Target, a DUF3168 domain-containing protein: MSVRENIASNLLSVISAISSPDIIKATRQPFQLDELSDKQYPAVIVQTSEETREDQELGDGARTRIGTIDFVILGFVKGAEVNIDTKRNELITAIETALESDITRSSNALDTEVTSVETDEGTLFPIGGIRMVVRCTYEFQAGTP

Starting design, a 63-residue minibinder: GPSPSSAFNRSAALKMLEVVQVLDEESRREAERLAERFIEDGDGNAWFDLIRLFRRGRRALAQ

Here is the predicted structure of the unmutated complex.
Amino acid sequence: MSVRENIASNLLSVISAISSPDIIKATRQPFQLDELSDKQYPAVIVQTSEETREDQELGDGARTRIGTIDFVILGFVKGAEVNIDTKRNELITAIETALESDITRSSNALDTEVTSVETDEGTLFPIGGIRMVVRCTYEFQAGTP
Amino acid sequence: GPSPSSAFNRSAALKMLEVVQVLDEESRREAERLAERFIEDGDGNAWFDLIRLFRRGRRALAQ
Repeated sequence: MSVRENIASNLLSVISAISSPDIIKATRQPFQLDELSDKQYPAVIVQTSEETREDQELGDGARTRIGTIDFVILGFVKGAEVNIDTKRNELITAIETALESDITRSSNALDTEVTSVETDEGTLFPIGGIRMVVRCTYEFQAGTP
Repeated sequence: GPSPSSAFNRSAALKMLEVVQVLDEESRREAERLAERFIEDGDGNAWFDLIRLFRRGRRALAQ
């Protein structure tokens, strides 16, 4: 499997293992929100997004390339007016903490960084939404990604 | 026939599209495309893109 696929698989595995809050549904496939029962929240989608690649010039040898790849994490919580924003923030923190425990994506990446965090405007109440962008950098040899 | 799974998404999207009406025509067209992706496909990225346009609409109304 490619390095980028190993990274994507690791992100899902790490998020699926979160237990505070317990992530009830974690997937790489989109879903309709009204397909979920109340018991399926929190729910998280991990999606591969844009990647850029550049040469790492180190001399005359084999070319090492650096991939910089973004993953989008969409999260959904359900709650009441009094606690929905707290639930959004708790989910964000849990995801950040889980990803920081190993920035290498099990030795597939050089780094993992959360570069963007957004919350929704409450227009889906009683569902609260979050969106995070996670950037990973990784090495691969030209022609064998 | 209409999909039962899209009714919630449609209601939420329509409320946001009302606010976006104050923006320029290109932004309104983009908001309609994003709303349709959210309604038909459950596309959460389209939803957050629509929220960004909604925020612009609210800011324009506040001025």

The site spans several target strands and their neighbouring loops. From the binder's third helix, F48 lies across the strands near target L74, G129 and I130, W47 rests against the loop residues T123 and L124, and R52, R55 and R58 pair with the acidic E118 and E121. The binder's other helices reach target Q32, T123, L124 and I127. All structures and binding outcomes here are computed rather than measured.

Each round is compared with the reference, the best design so far, beginning with the starting design.

## Round 1: F38V+G44I+F48Q+R58L

Problem: Is the F38V+G44I+F48Q+R58L variant predicted to be a poorer binder than the reference?

Solution: Yes, far poorer, with no reliable bound arrangement. In the reference, binder F38 touches target L124, G44 grazes L74, F48 covers the strands and R58 pairs with E121. Losing aromatic surface and a salt bridge could explain the result, but no single change can be blamed. The reference stays.

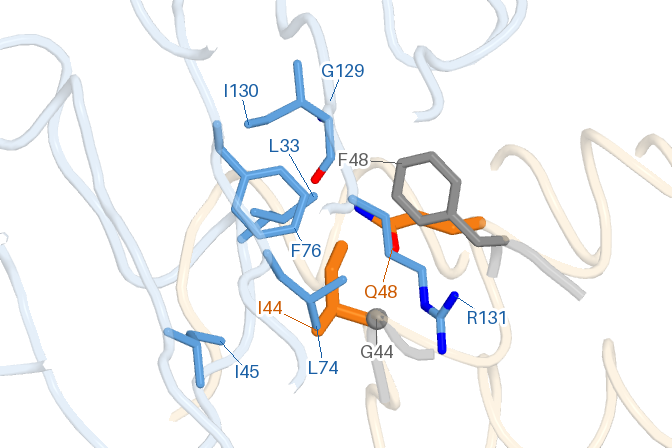
F48Q and G44I are laid onto the earlier design's pose near target L74, F76 and R131, with old side chains gray, new ones orange and target residues blue. In every panel, a dashed line is a polar contact in that particular model; some don't hold up in repeat predictions, and the text doesn't count them.

## Round 2: W47Y

Problem: What verdict describes the predicted binding consequence of W47Y?

Solution: Improvement. Tryptophan rests against target T123 and L124. Tyrosine keeps the L124 contact, leans on D120 and hydrogen-bonds to both D120 and T123, although binder E40 loses its backbone bond to target Q32. A ring tipped with a hydroxyl seems to suit this partly polar loop. W47Y is carried forward.

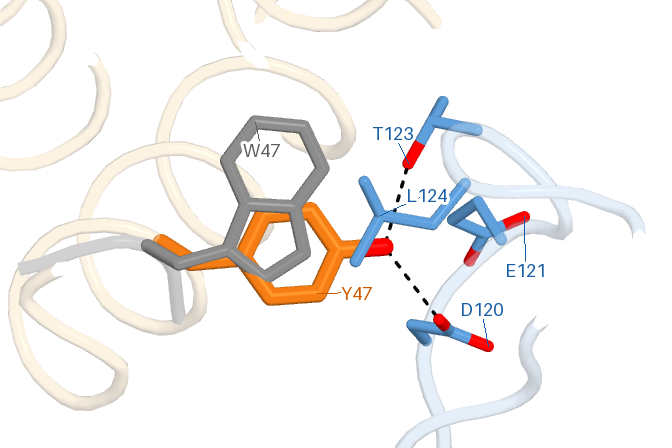
W47Y is shown beside target D120, T123 and L124.

## Round 3: R55K

Problem: What is the effect of R55K on modelled binding?

Solution: Negative. Like arginine, lysine bonds to the backbone of target T119, lies against E121 and forms a salt bridge with it, so the contacts do not explain the decline. The reference keeps R55.

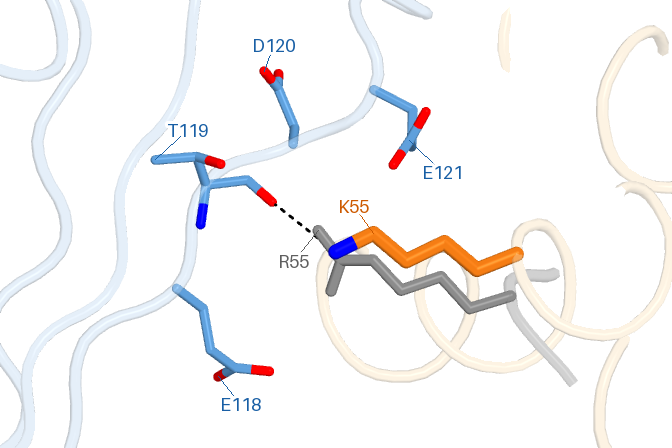
R55K is shown beside target T119 and E121.

## Round 4: F48R

Problem: Could F48R cost the binder some of its predicted grip?

Solution: Yes, the modelled grip loosens greatly, and the binder has no dependable placement. Phenylalanine spreads over target L74, E118 to D120, and G129 to R131. Arginine probably fits this surface poorly, and it would bring a positive charge close to target R131. F48 stays.

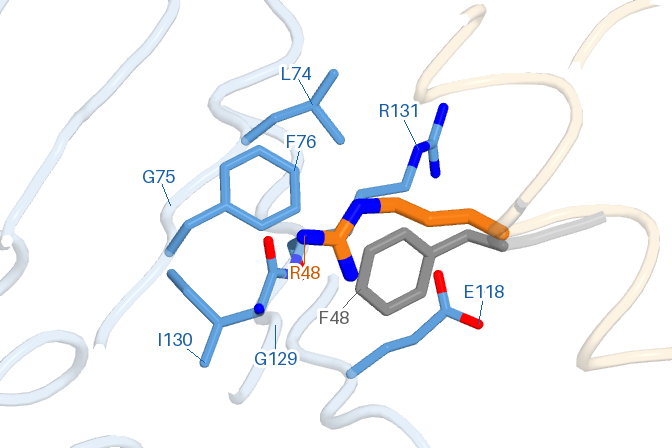
F48R is laid onto the earlier design's pose near target L74, E118 and R131.

## Round 5: A12V

Problem: Is the A12V variant expected to bind more poorly than the reference?

Solution: No, about equally. In the first helix, alanine touches target T123. Valine also reaches target L124, while binder F38 loses its hold on that residue, in what looks like an even trade. The reference keeps A12.

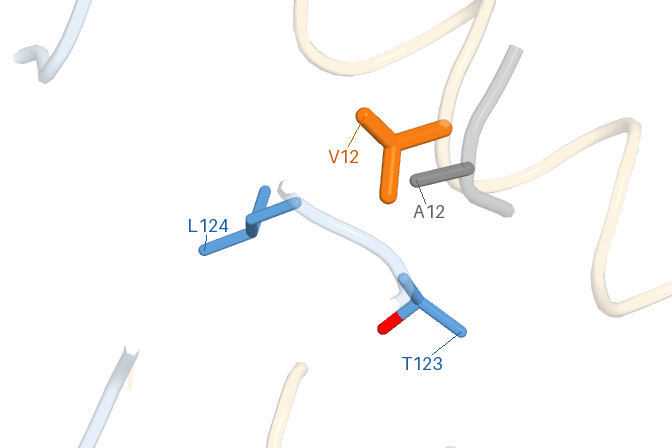
A12V is shown beside target T123 and L124.

## Round 6: F48N

Problem: What does F48N mean for computed binding?

Solution: Decline, and a large one. No convincing complex emerges. Small, polar asparagine presumably cannot replace the ring's broad contact around target L74 and G129. It is also uncharged, so charge alone seems not to be the issue at this position. F48 stays.

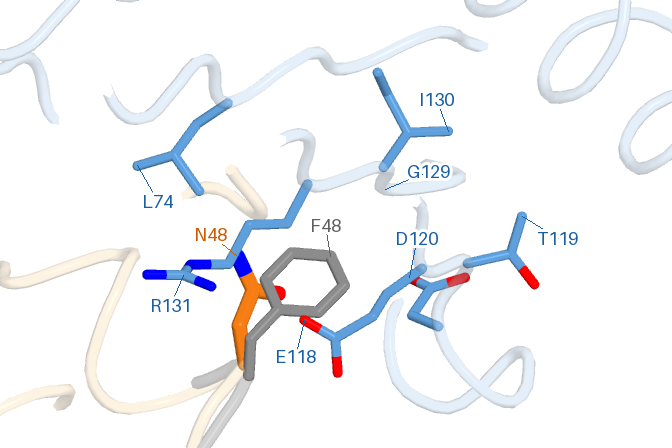
F48N is laid onto the earlier design's pose near target L74, G129 and I130.

## Round 7: Y47F

Problem: What is the predicted effect of Y47F on binding?

Solution: Negative. Phenylalanine still meets target D120 and L124, but the hydrogen bonds to D120 and T123 vanish. Binder A12, F38 and D41 also lose contacts, while I51 reaches target T123. Since only the hydroxyl is removed, its bonds probably matter. Y47 stays.

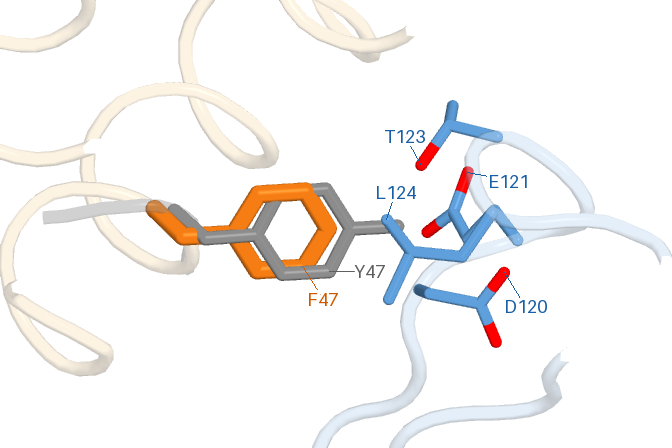
Y47F is shown beside target D120, T123 and L124.

## Round 8: A12L

Problem: Could A12L loosen the binder's modelled grip?

Solution: Yes, severely, leaving the bound arrangement uncertain. Alanine already touches target T123, and valine is tolerated, so the likely explanation is a gap too narrow for the longer leucine. A12 stays.

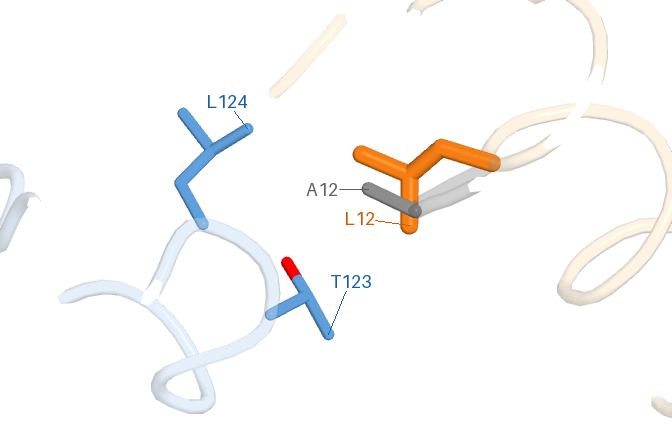
A12L is shown beside target T123 and L124.

## Round 9: F48W

Problem: Is the F48W variant a poorer predicted binder than the reference?

Solution: Yes, poorer. Tryptophan covers most of the same surface but misses target L74. Among other shifts, binder N45 loses its hydrogen bond to target R131, while R55 gains a salt bridge to E118. An aromatic ring seems to preserve more than arginine or asparagine does, with phenylalanine the closer fit. F48 stays.

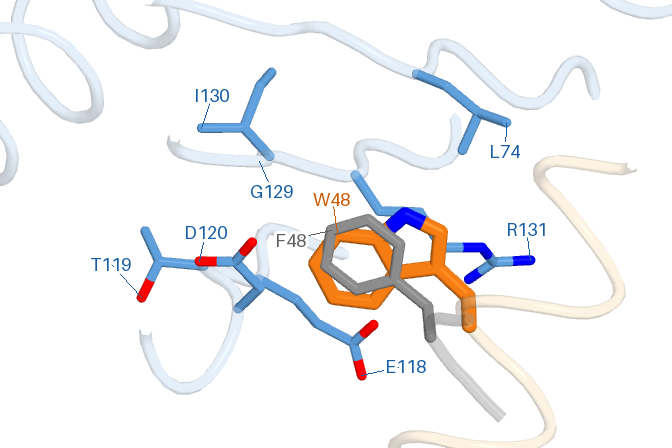
F48W is shown beside target L74, G129 and R131.

## Round 10: P4L

Problem: Which verdict sums up the computed binding consequence of P4L?

Solution: None. In the binder's opening loop, proline only brushes target D34, and leucine makes no lasting contact. This position appears too peripheral to matter much. The reference keeps P4.

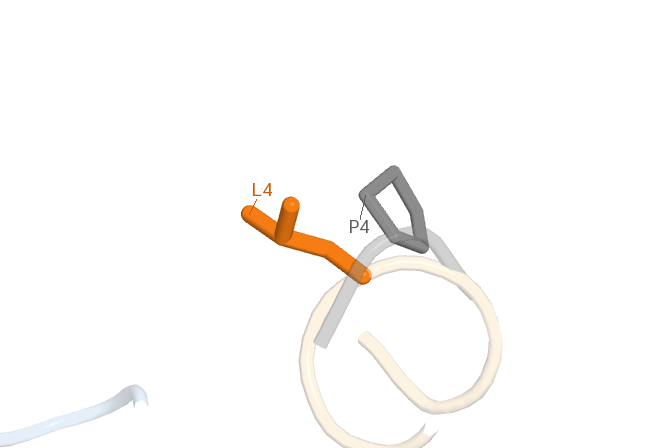
P4L is shown with no target residue close enough to be drawn.

## Round 11: D41L

Problem: What effect does D41L have on predicted binding?

Solution: Positive. This second-helix position keeps its backbone hydrogen bond to target Q32. The gains lie elsewhere, at target R131, where binder N45 adds a backbone hydrogen bond and D49 a salt bridge. The benefit may therefore be indirect, through how the third helix settles. D41L is carried forward.

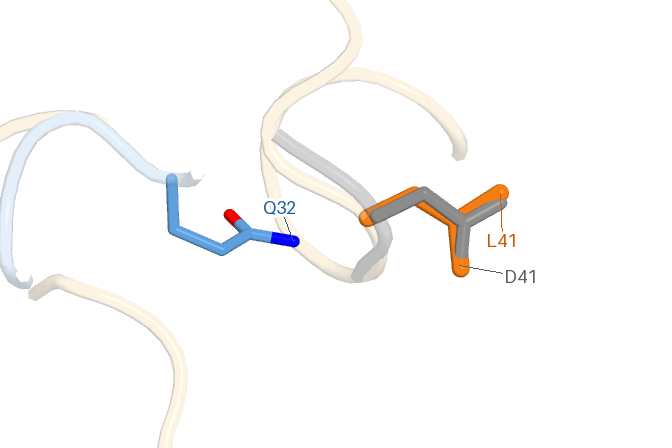
D41L is shown beside target Q32.

## Round 12: A12K+L41H+F48D+I51R

Problem: Could A12K+L41H+F48D+I51R cost the binder some of its expected grip?

Solution: Yes, the predicted grip loosens sharply, with no trustworthy placement. Charged side chains replace binder A12 beside target T123, F48 over the strands, and I51 against D120, E121 and T123, while histidine replaces L41 near Q32. Losing F48 could be enough, given the single changes there, but the contributions cannot be separated. The reference stays.

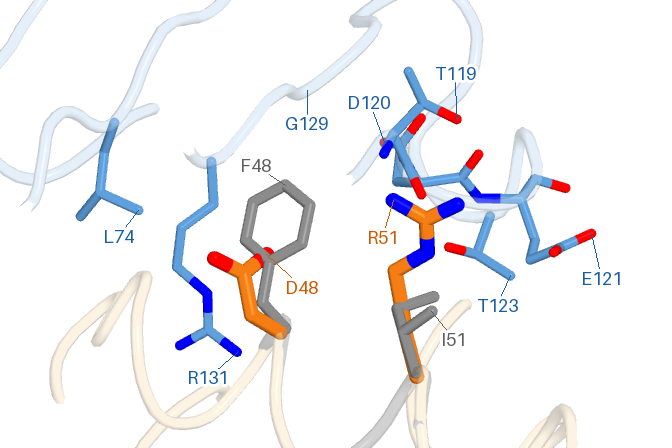
F48D and I51R are laid onto the earlier design's pose near target L74, D120 and E121.

## Round 13: S6T+F38Y+L41R+F48W

Problem: Is S6T+F38Y+L41R+F48W predicted to make a poorer binder than the reference?

Solution: Yes, much poorer, and its position on the target is unresolved. In the reference, binder S6 skims target D34, F38 meets L124 and L41 bonds to Q32. F48W alone causes a smaller decline in an earlier reference, which suggests that the other changes add to the cost. None is kept.

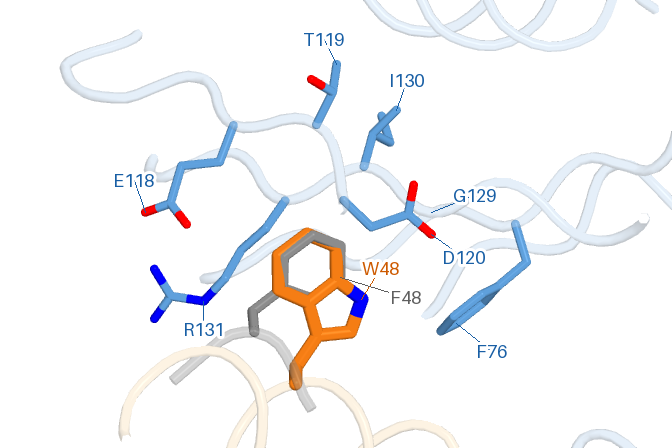
F48W is shown beside target F76, G129 and R131.

## Round 14: G44L

Problem: What verdict describes the modelled binding consequence of G44L?

Solution: Improvement. Glycine, in the third helix, has no side chain and scarcely reaches target L74. Leucine extends to target L33 and F76, plausibly filling a vacant hydrophobic space. Binder F48 also gains contact with target F76 while leaving E118 and T119, and R55 adds a hydrogen bond to T119. G44L is carried forward.

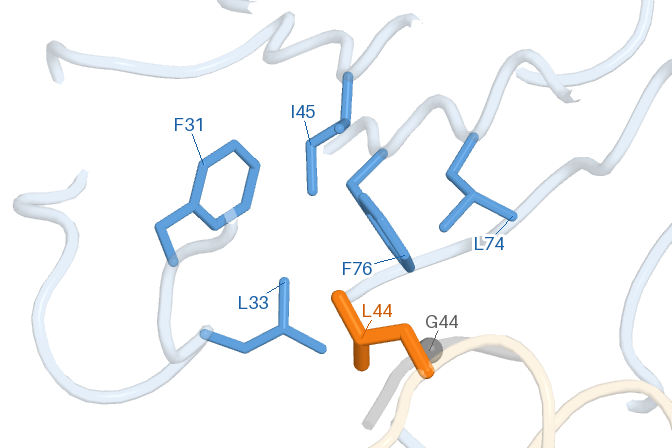
G44L is shown beside target L33, L74 and F76.

## Round 15: S5R+F8R+I51D+F54Y

Problem: What is the effect of S5R+F8R+I51D+F54Y on computed binding?

Solution: Positive. Binder R5 gives up serine's contacts with target Q32 and D34, but S6 now hydrogen-bonds to D34. Binder R8 forms a salt bridge with D34 and still lies along target L124 and I127, despite the like charge of K78 nearby.

In the third helix, D51 trades isoleucine's contact with target T123 for a bond to the E121 backbone, and Y54 keeps phenylalanine's contacts with E121 and T123. Losses elsewhere include the bond from binder Y47 to target T123. The new polar contacts may outweigh the losses, though no change can be credited alone. All four are carried forward.

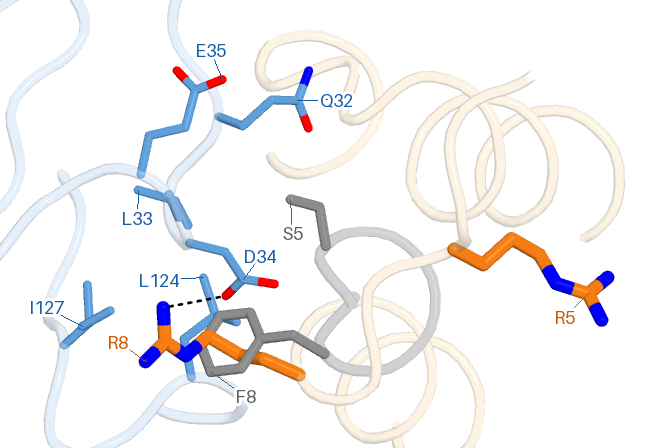
F8R and S5R are shown with target Q32, D34, L124 and I127.

## Round 16: D51S

Problem: Could D51S weaken the binder's predicted grip?

Solution: No, the modelled grip stays about as before. Serine only grazes target D120 and E121 and loses the backbone bond. Meanwhile, binder F38, Y47 and F48 regain contacts with target L124, T123 and D120, respectively. Either these compensate or aspartate's bond contributes little. The reference keeps D51.

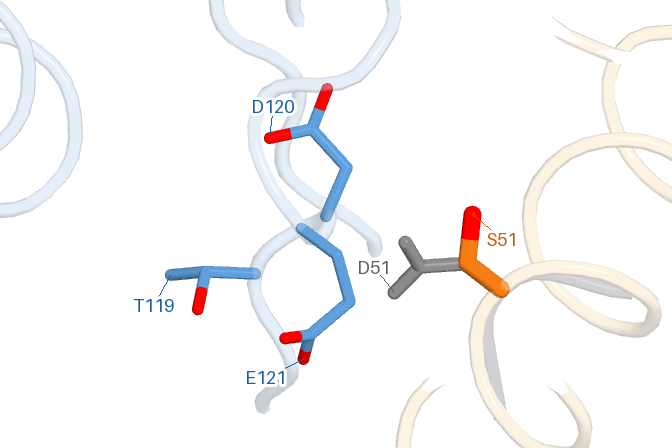
D51S is shown beside target D120 and E121.

## Round 17: Y47Q

Problem: Is the Y47Q variant expected to be a poorer binder than the reference?

Solution: Yes, poorer. Glutamine touches target L124 but neither lies against D120 nor bonds to it, and binder R8 loses its salt bridge to target D34. A polar group alone seems insufficient, perhaps because tyrosine's rigid ring holds its hydroxyl in place. Y47 stays.

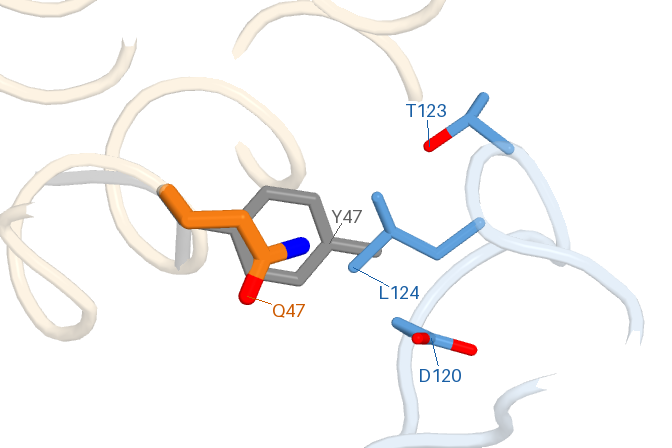
Y47Q is shown beside target D120, T123 and L124.

## What the target wants

The best design overall carries S5R+F8R+D41L+G44L+W47Y+I51D+F54Y. It is predicted to bind far better than the start, with a confidently modelled interface.

Its sequence: GPSPRSARNRSAALKMLEVVQVLDEESRREAERLAERFIELGDLNAYFDLDRLYRRGRRALAQ

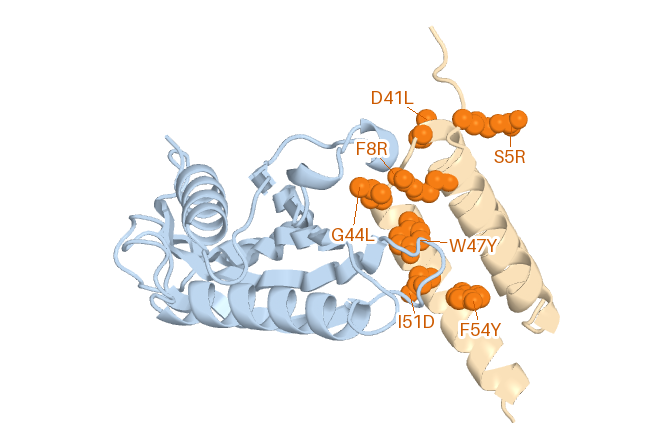
The whole final complex is shown with the target pale blue, the binder pale orange and the side chains that differ from the start as orange spheres.

The predictions favor an interface built on the binder's third helix. They prefer phenylalanine at 48, over target L74, F76 and G129 to R131, and leucine at 44, against the hydrophobic F31, L33 and F76. At binder position 47 they favor tyrosine, which offers a ring to target L124 and a hydroxyl to D120. At 55 they prefer arginine to lysine, beside target T119 and E121.

Polar contacts surround this centre. Binder N45 and D49 engage target R131, R52 pairs with E118, and R58 with E121, though none is tested alone. Leucine is favored over aspartate at binder position 41. Binder R8, facing target D34, is supported only as part of a group, and positions 4 and 51 show some tolerance.

The predictions argue against polar, charged or bulkier replacements for binder F48, against removing either the ring or the hydroxyl of Y47, and against going beyond the size of valine at position 12.